Researcher: How does a nanobody cover a site where aromatic side chains sit among polar groups and open backbone, while satisfying the hydrogen bonds it buries? The target is mycoredoxin.

Target sequence: MSIASIDTYTPAAGSVTMFSTGWCGYCKRLKSQLDAQGIAYTEVNIEEVDGTAELVASVNGGNQTVPTLIFPDGSTATNPSAREVSERIG

Starting nanobody: EVQLVESGGGVVQPGGSLRLSCAASGFTFRIVPEYWYRQAAGIERELIASISEDGSTNYADSVKGRFTISRDNSENTMYLQMNSLRAEDTGLYYCVKAKEDRGPHPGFTYVWGQGTLVTVSS

The two are predicted to dock like this:
Amino acid sequence: MSIASIDTYTPAAGSVTMFSTGWCGYCKRLKSQLDAQGIAYTEVNIEEVDGTAELVASVNGGNQTVPTLIFPDGSTATNPSAREVSERIG
Amino acid sequence: EVQLVESGGGVVQPGGSLRLSCAASGFTFRIVPEYWYRQAAGIERELIASISEDGSTNYADSVKGRFTISRDNSENTMYLQMNSLRAEDTGLYYCVKAKEDRGPHPGFTYVWGQGTLVTVSS
């Protein structure tokens, strides 16, 4: 059994949670951009953490789409730019 | 338009075999991991087999040694060979493959087939 909710994965101010897979090139590129800007993130691999693919679907209109981010205010975005991430965490 | 269509399900006696097929259409030429899931009544979906981009395979302990996943890229089709079937293998079997989303916010979205029913009963 797994309990997957937005509250569980909502990050602290100044950081984001990123749902990803290990083979996703778009996920790798976004991580590289966030690293370059010093933006903190917690990566959650939806193929490894039970219930998280379903959580991602719940915020993407039924679609299990990566990368998907959760911001400190509980809002989400699919593959936002690093600038958008910076604006939404600050 | 992308689509996955499973076939090959049916009714079989314990100890029997079935071969499931998953025909993919509308996907880009990019090779991505592909998966088989199953769902028994009242239970969450279970990942039972996967095949990576490079052809490496992985199986749930419950099916290891009895099921074999394979892929024919020239036919854009994935298979699940199921041998030594048991009553607990009864369920709806889904294939899953990621599609590449292009546009301003590119990414990958998993596409699910509708499922094919496997019933193992005497």
């Amino acid at each position: 059994m797994s309990i997957a909710s937005i509250d569980t994965y909502t990050p602290a101010a100044g950081s984001v949670t990123m749902f990803s897979t290990g083979w996703c090139g778009y996920c790798k590129r976004l991580k590289s951009q966030l690293d370059a800007q010093g933006i903190a993130y917690t990566e959650v691999n939806i193929e490894e953490v039970d219930g998280t693919a379903e959580l991602v679907a719940s915020v993407n209109g039924g679609n299990q789409t990566v990368p998907t981010l959760i911001f400190p205010d509980g809002s989400t975005a699919t593959n936002p730019s690093a600038r958008e991430v910076s604006e939404r965490i600050g | 338009e992308v689509q996955l269509v499973e076939s090959g399900g049916g009714v079989v006696q314990p100890g029997g075999s079935l071969r499931l097929s998953c025909a993919a259409s509308g996907f880009t030429f990019r090779i991505v991991p592909e998966y088989w899931y199953r769902q028994a009544a009242g239970i969450e979906r279970e990942l039972i087999a996967s095949i990576s981009e490079d052809g490496s395979t992985n199986y749930a302990d419950s099916v290891k040694g009895r099921f074999t996943i394979s892929r024919d890229n020239s036919e854009n089709t994935m298979y699940l060979q199921m041998n030594s079937l048991r009553a607990e293998d009864t369920g709806l079997y889904y294939c899953v493959k990621a599609k590449e989303d292009r546009g301003p916010h590119p990414g990958f979205t998993y596409v699910w087939g509708q499922g094919t029913l496997v019933t193992v009963s005497s």

Modeller: It has to match both shape and polarity. All structures and binding outcomes here are computational estimates, and none has been measured. Numbering runs sequentially along each chain, without an antibody scheme.

Researcher: In the binder's CDR3, G107 grazes target Y26, V66 and P67. What does G107A do?

Modeller: It is predicted to be strongly advantageous and becomes the working design. Alanine adds light contacts with target T65 and T78, and binder V32 now rests against target W23. The methyl probably fills a small space and restrains the loop.

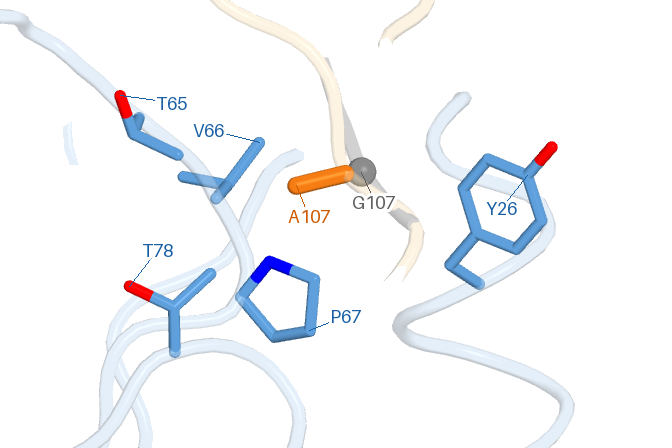
G107A beside target Y26, T65, V66, P67 and T78, with the old side chain gray, the new one orange and target residues blue. Here and below, any dashes link polar atoms that lie close in one sampled model; only those that persist from model to model count as bonds in the text.

Researcher: P33 in CDR1 lies against target W23. What about P33L?

Modeller: This variant scores far below the working design, so proline stays. The model finds no reliable placement for it, leaving its contacts unknown. Proline's compact ring may shape CDR1 to fit the tryptophan.

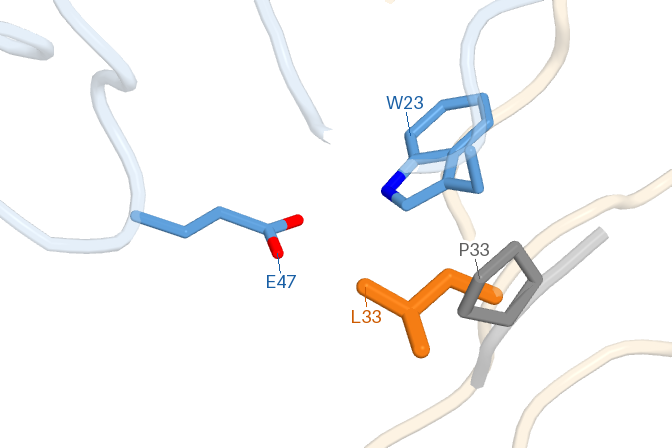
P33L laid onto the earlier design's pose, with target W23 and E47.

Researcher: A98 in CDR3 also touches target W23. How does A98I fare?

Modeller: It is predicted to be beneficial and is carried forward. Isoleucine keeps the W23 contact, and binder Y110 gains one with target I46. The larger aliphatic group plausibly fits the indole more closely.

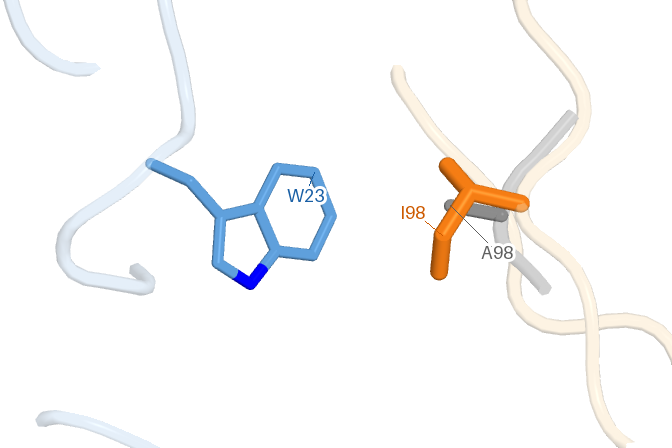
A98I with target W23.

Researcher: In CDR1, F29 has no consistent target contact, while V32 meets target W23. What happens with F29S and V32L together?

Modeller: The variant is more likely to bind, by the model, and both replacements join the working design. Neither new residue contacts the target consistently, so the contacts don't explain the gain, and neither replacement can be credited alone.

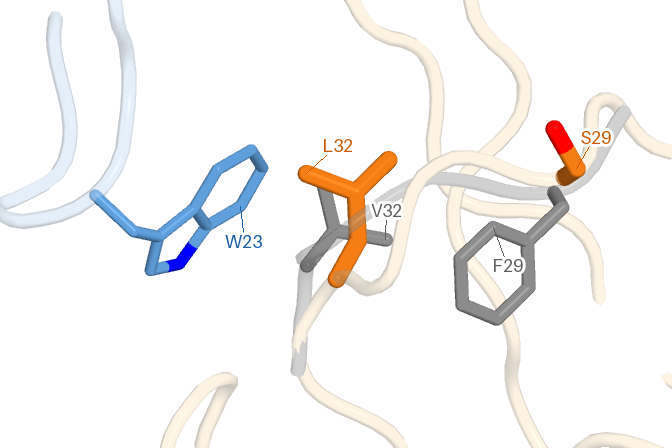
V32L and F29S with target W23.

Researcher: R102 in CDR3 only brushes target Y26. What does R102L do?

Modeller: It is predicted to be neutral, and arginine stays. Leucine brushes Y26 just as lightly, suggesting that the positive charge contributes little here.

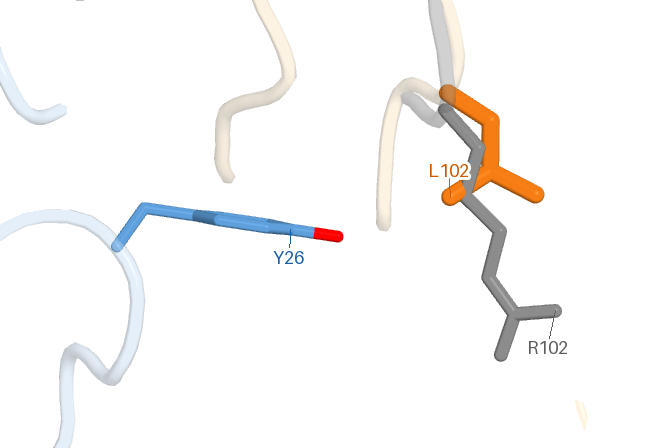
R102L with target Y26.

Researcher: E100 in CDR3 lies against target Y26 and hydrogen-bonds to it. What about E100R?

Modeller: The charge reversal is predicted to be tolerated but isn't adopted. Arginine loses the hydrogen bond and keeps the packing, so the side chain's aliphatic stem may matter more than its tip.

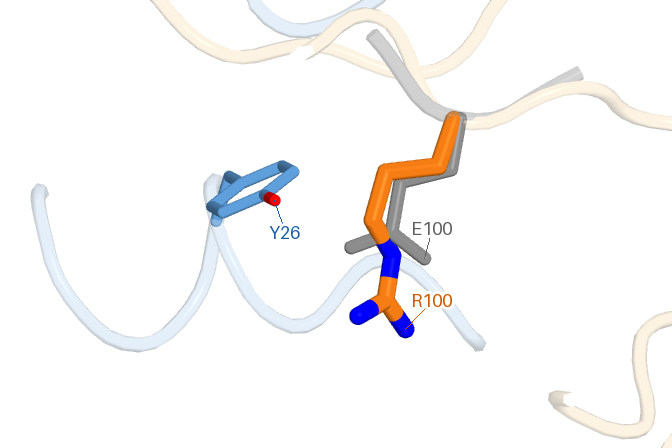
E100R with target Y26.

Researcher: Its CDR3 neighbour D101 has no lasting target contact. And D101E?

Modeller: That scores about level with the working design, which keeps aspartate. Glutamate finds no steady partner either, so the same charge on a longer arm probably changes little.

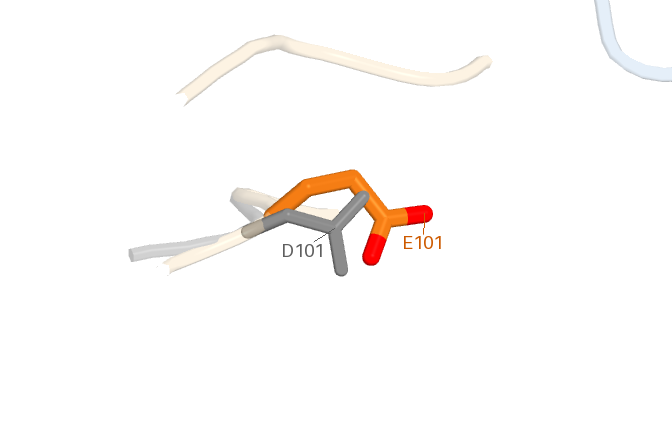
D101E, with no target residue close enough to be drawn.

Researcher: Binder I98 touches target W23. Y110, also in CDR3, contacts target W23, I46, E47 and Q64, hydrogen-bonding to E47 and, backbone to backbone, to Q64. What about I98F with Y110F?

Modeller: The pair is predicted to be severely damaging and is dropped. F98 still touches W23. F110 retains I46, Q64 and the backbone bond, but loses W23 and E47, including that hydrogen bond. The missing hydroxyl, crowding by the new ring at 98, or both could be responsible.

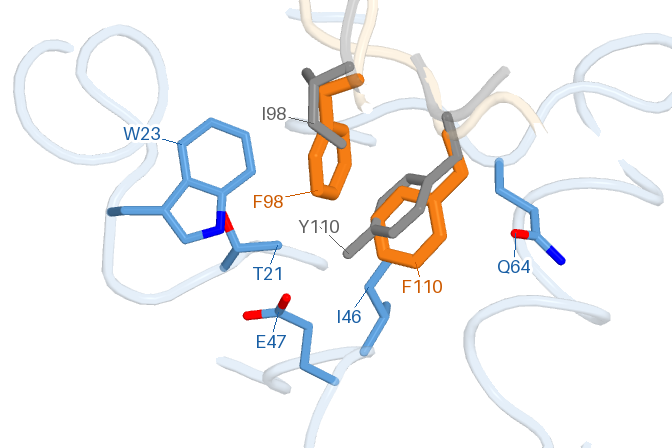
Y110F and I98F with target T21, W23, I46, E47 and Q64.

Researcher: In the working design, Y35 of CDR1 hydrogen-bonds to target W23 and E47 and leans on E47. How does Y35A fare?

Modeller: It is far less likely to bind, by the model, so tyrosine stays. No dependable bound arrangement emerges. Alanine lacks both the reach and the hydroxyl, which probably leaves those target groups without their partner.

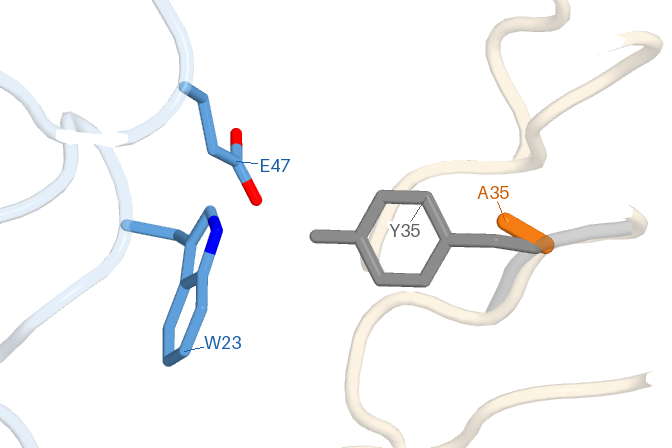
Y35A laid onto the earlier design's pose, with target W23 and E47.

Researcher: P106 in CDR3 sits against target Y26, and its backbone hydrogen-bonds to target N79. What does P106M do?

Modeller: It is predicted to be neutral and isn't kept. Methionine preserves both interactions, while binder H105 gains packing against target T78 and a hydrogen bond to its backbone. Proline's ring seems dispensable here, and the added contacts bring no evident benefit.

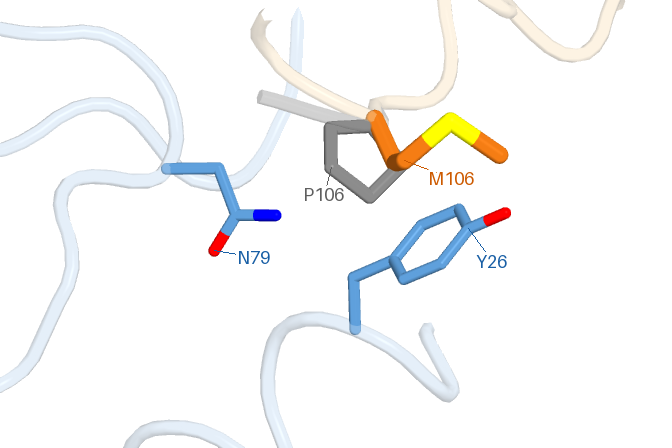
P106M with target Y26 and N79.

Researcher: Back at binder R102, with its glancing contact to target Y26, what about R102H?

Modeller: The variant scores about the same, so arginine remains. Histidine also just skims Y26. As with leucine, the position looks too peripheral to discriminate.

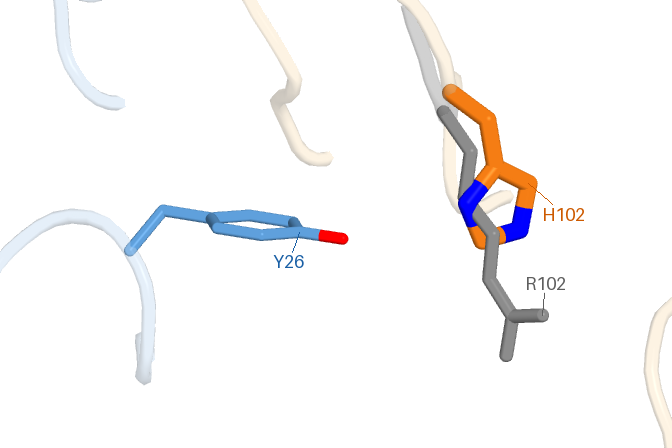
R102H with target Y26.

Researcher: Binder A107 lightly touches target Y26, T65, V66, P67 and T78. And A107T?

Modeller: It is predicted to be tolerated, and alanine stays. Threonine settles against T65. Either small side chain may supply the filling or restraint that glycine lacks.

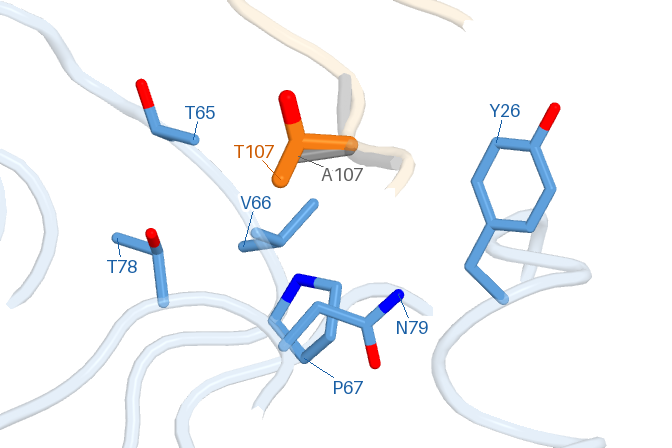
A107T with target Y26, T65, V66, P67, T78 and N79.

Researcher: F108 in CDR3 nestles against target W23, C24 and Y26, with a backbone-to-backbone hydrogen bond to target V66. What does F108I do?

Modeller: It is predicted to be strongly deleterious and is discarded. Isoleucine keeps W23, Y26 and the backbone bond, and packs against V66, but loses C24. Binder Y110 also trades target W23 for T21. A branched side chain probably cannot fill this space as a flat ring does.

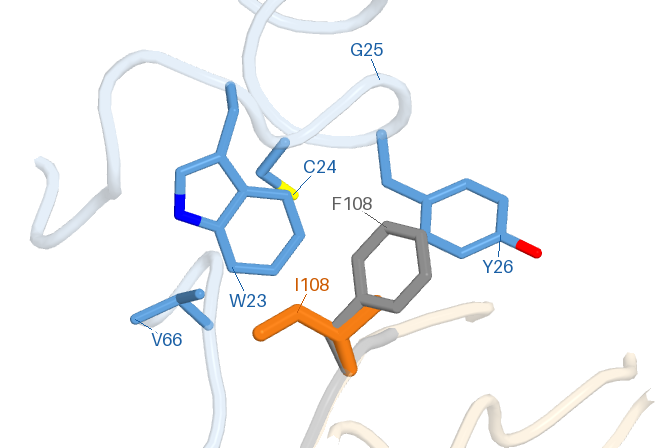
F108I with target W23, C24, G25, Y26 and V66.

Researcher: Starting from those same phenylalanine contacts, what about F108Y?

Modeller: It scores roughly level with the working design and isn't adopted. Tyrosine retains target W23, C24 and Y26 and the backbone bond to V66, supporting the idea that the aromatic ring is what counts.

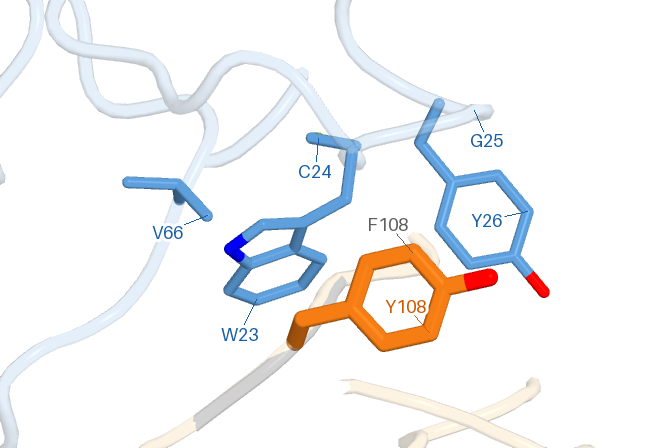
F108Y with target W23, C24, G25, Y26 and V66.

Researcher: Binder P33 meets target W23, while T109 in CDR3 touches target N63 and hydrogen-bonds to T65. How do P33G and T109S fare together?

Modeller: They score far below the working design, and neither is kept. Serine holds the T65 bond but loses N63. Glycine has no steady contact, binder L32 moves against W23, and binder Y35 loses its interactions with W23 and E47. In the framework, E44 approaches the like-charged target D50, and R45 forms a salt bridge with target E54. This suggests a shifted binder. Losing proline would fit the P33L result, but T109S may contribute too.

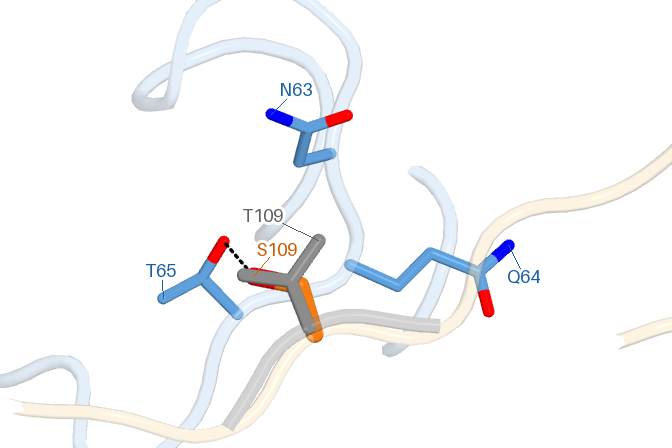
T109S with target N63, Q64 and T65.

Researcher: Binder R102 and A107 both skim target Y26, and A107 also grazes T65, V66, P67 and T78. What about combining R102L and A107T?

Modeller: Like each replacement alone, the pair is predicted to be neutral, and the working design stands. Leucine brushes Y26, threonine rests against T65, and binder Y110 gains target T21. The two replacements show no sign of cooperating.

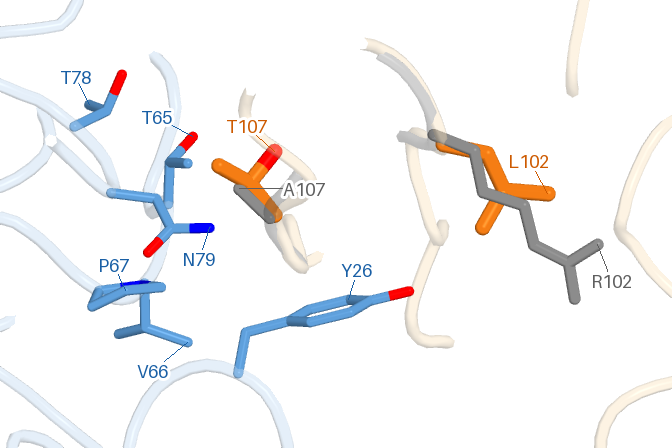
A107T and R102L with target Y26, T65, V66, P67, T78 and N79.

Researcher: Which design is best overall?

Modeller: The one carrying G107A, A98I, F29S and V32L. It scores far above the start, and its interface is predicted with confidence.

Final sequence: EVQLVESGGGVVQPGGSLRLSCAASGFTSRILPEYWYRQAAGIERELIASISEDGSTNYADSVKGRFTISRDNSENTMYLQMNSLRAEDTGLYYCVKIKEDRGPHPAFTYVWGQGTLVTVSS

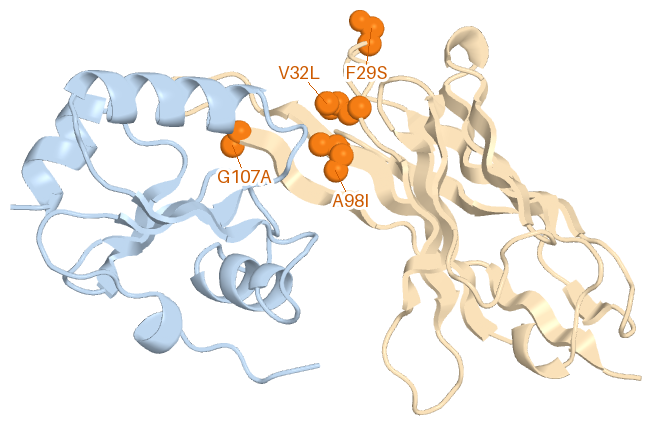
The whole final complex, with the target pale blue, the binder pale orange and side chains that differ from the start as orange spheres.

Researcher: What does this target want from a binder?

Modeller: The predictions favor close packing around target W23 and Y26: proline at binder position 33, isoleucine over alanine at 98, an aromatic ring at 108, and alanine or threonine at 107. They also favor keeping binder Y35 and Y110, both hydrogen-bonded to target E47, though Y110 is only changed as part of a pair.

In the modelled complex, the binder's backbone at 106, 108 and 110 bonds to target N79, V66 and Q64, respectively. Binder H105, T109 and W112 add hydrogen bonds to target N79, T65 and Q64. Binder positions 100, 101, 102 and 106 accept the replacements tried.

The predictions argue against glycine at 107, leucine at 33, alanine at 35 and isoleucine at 108, and against combining I98F with Y110F or P33G with T109S.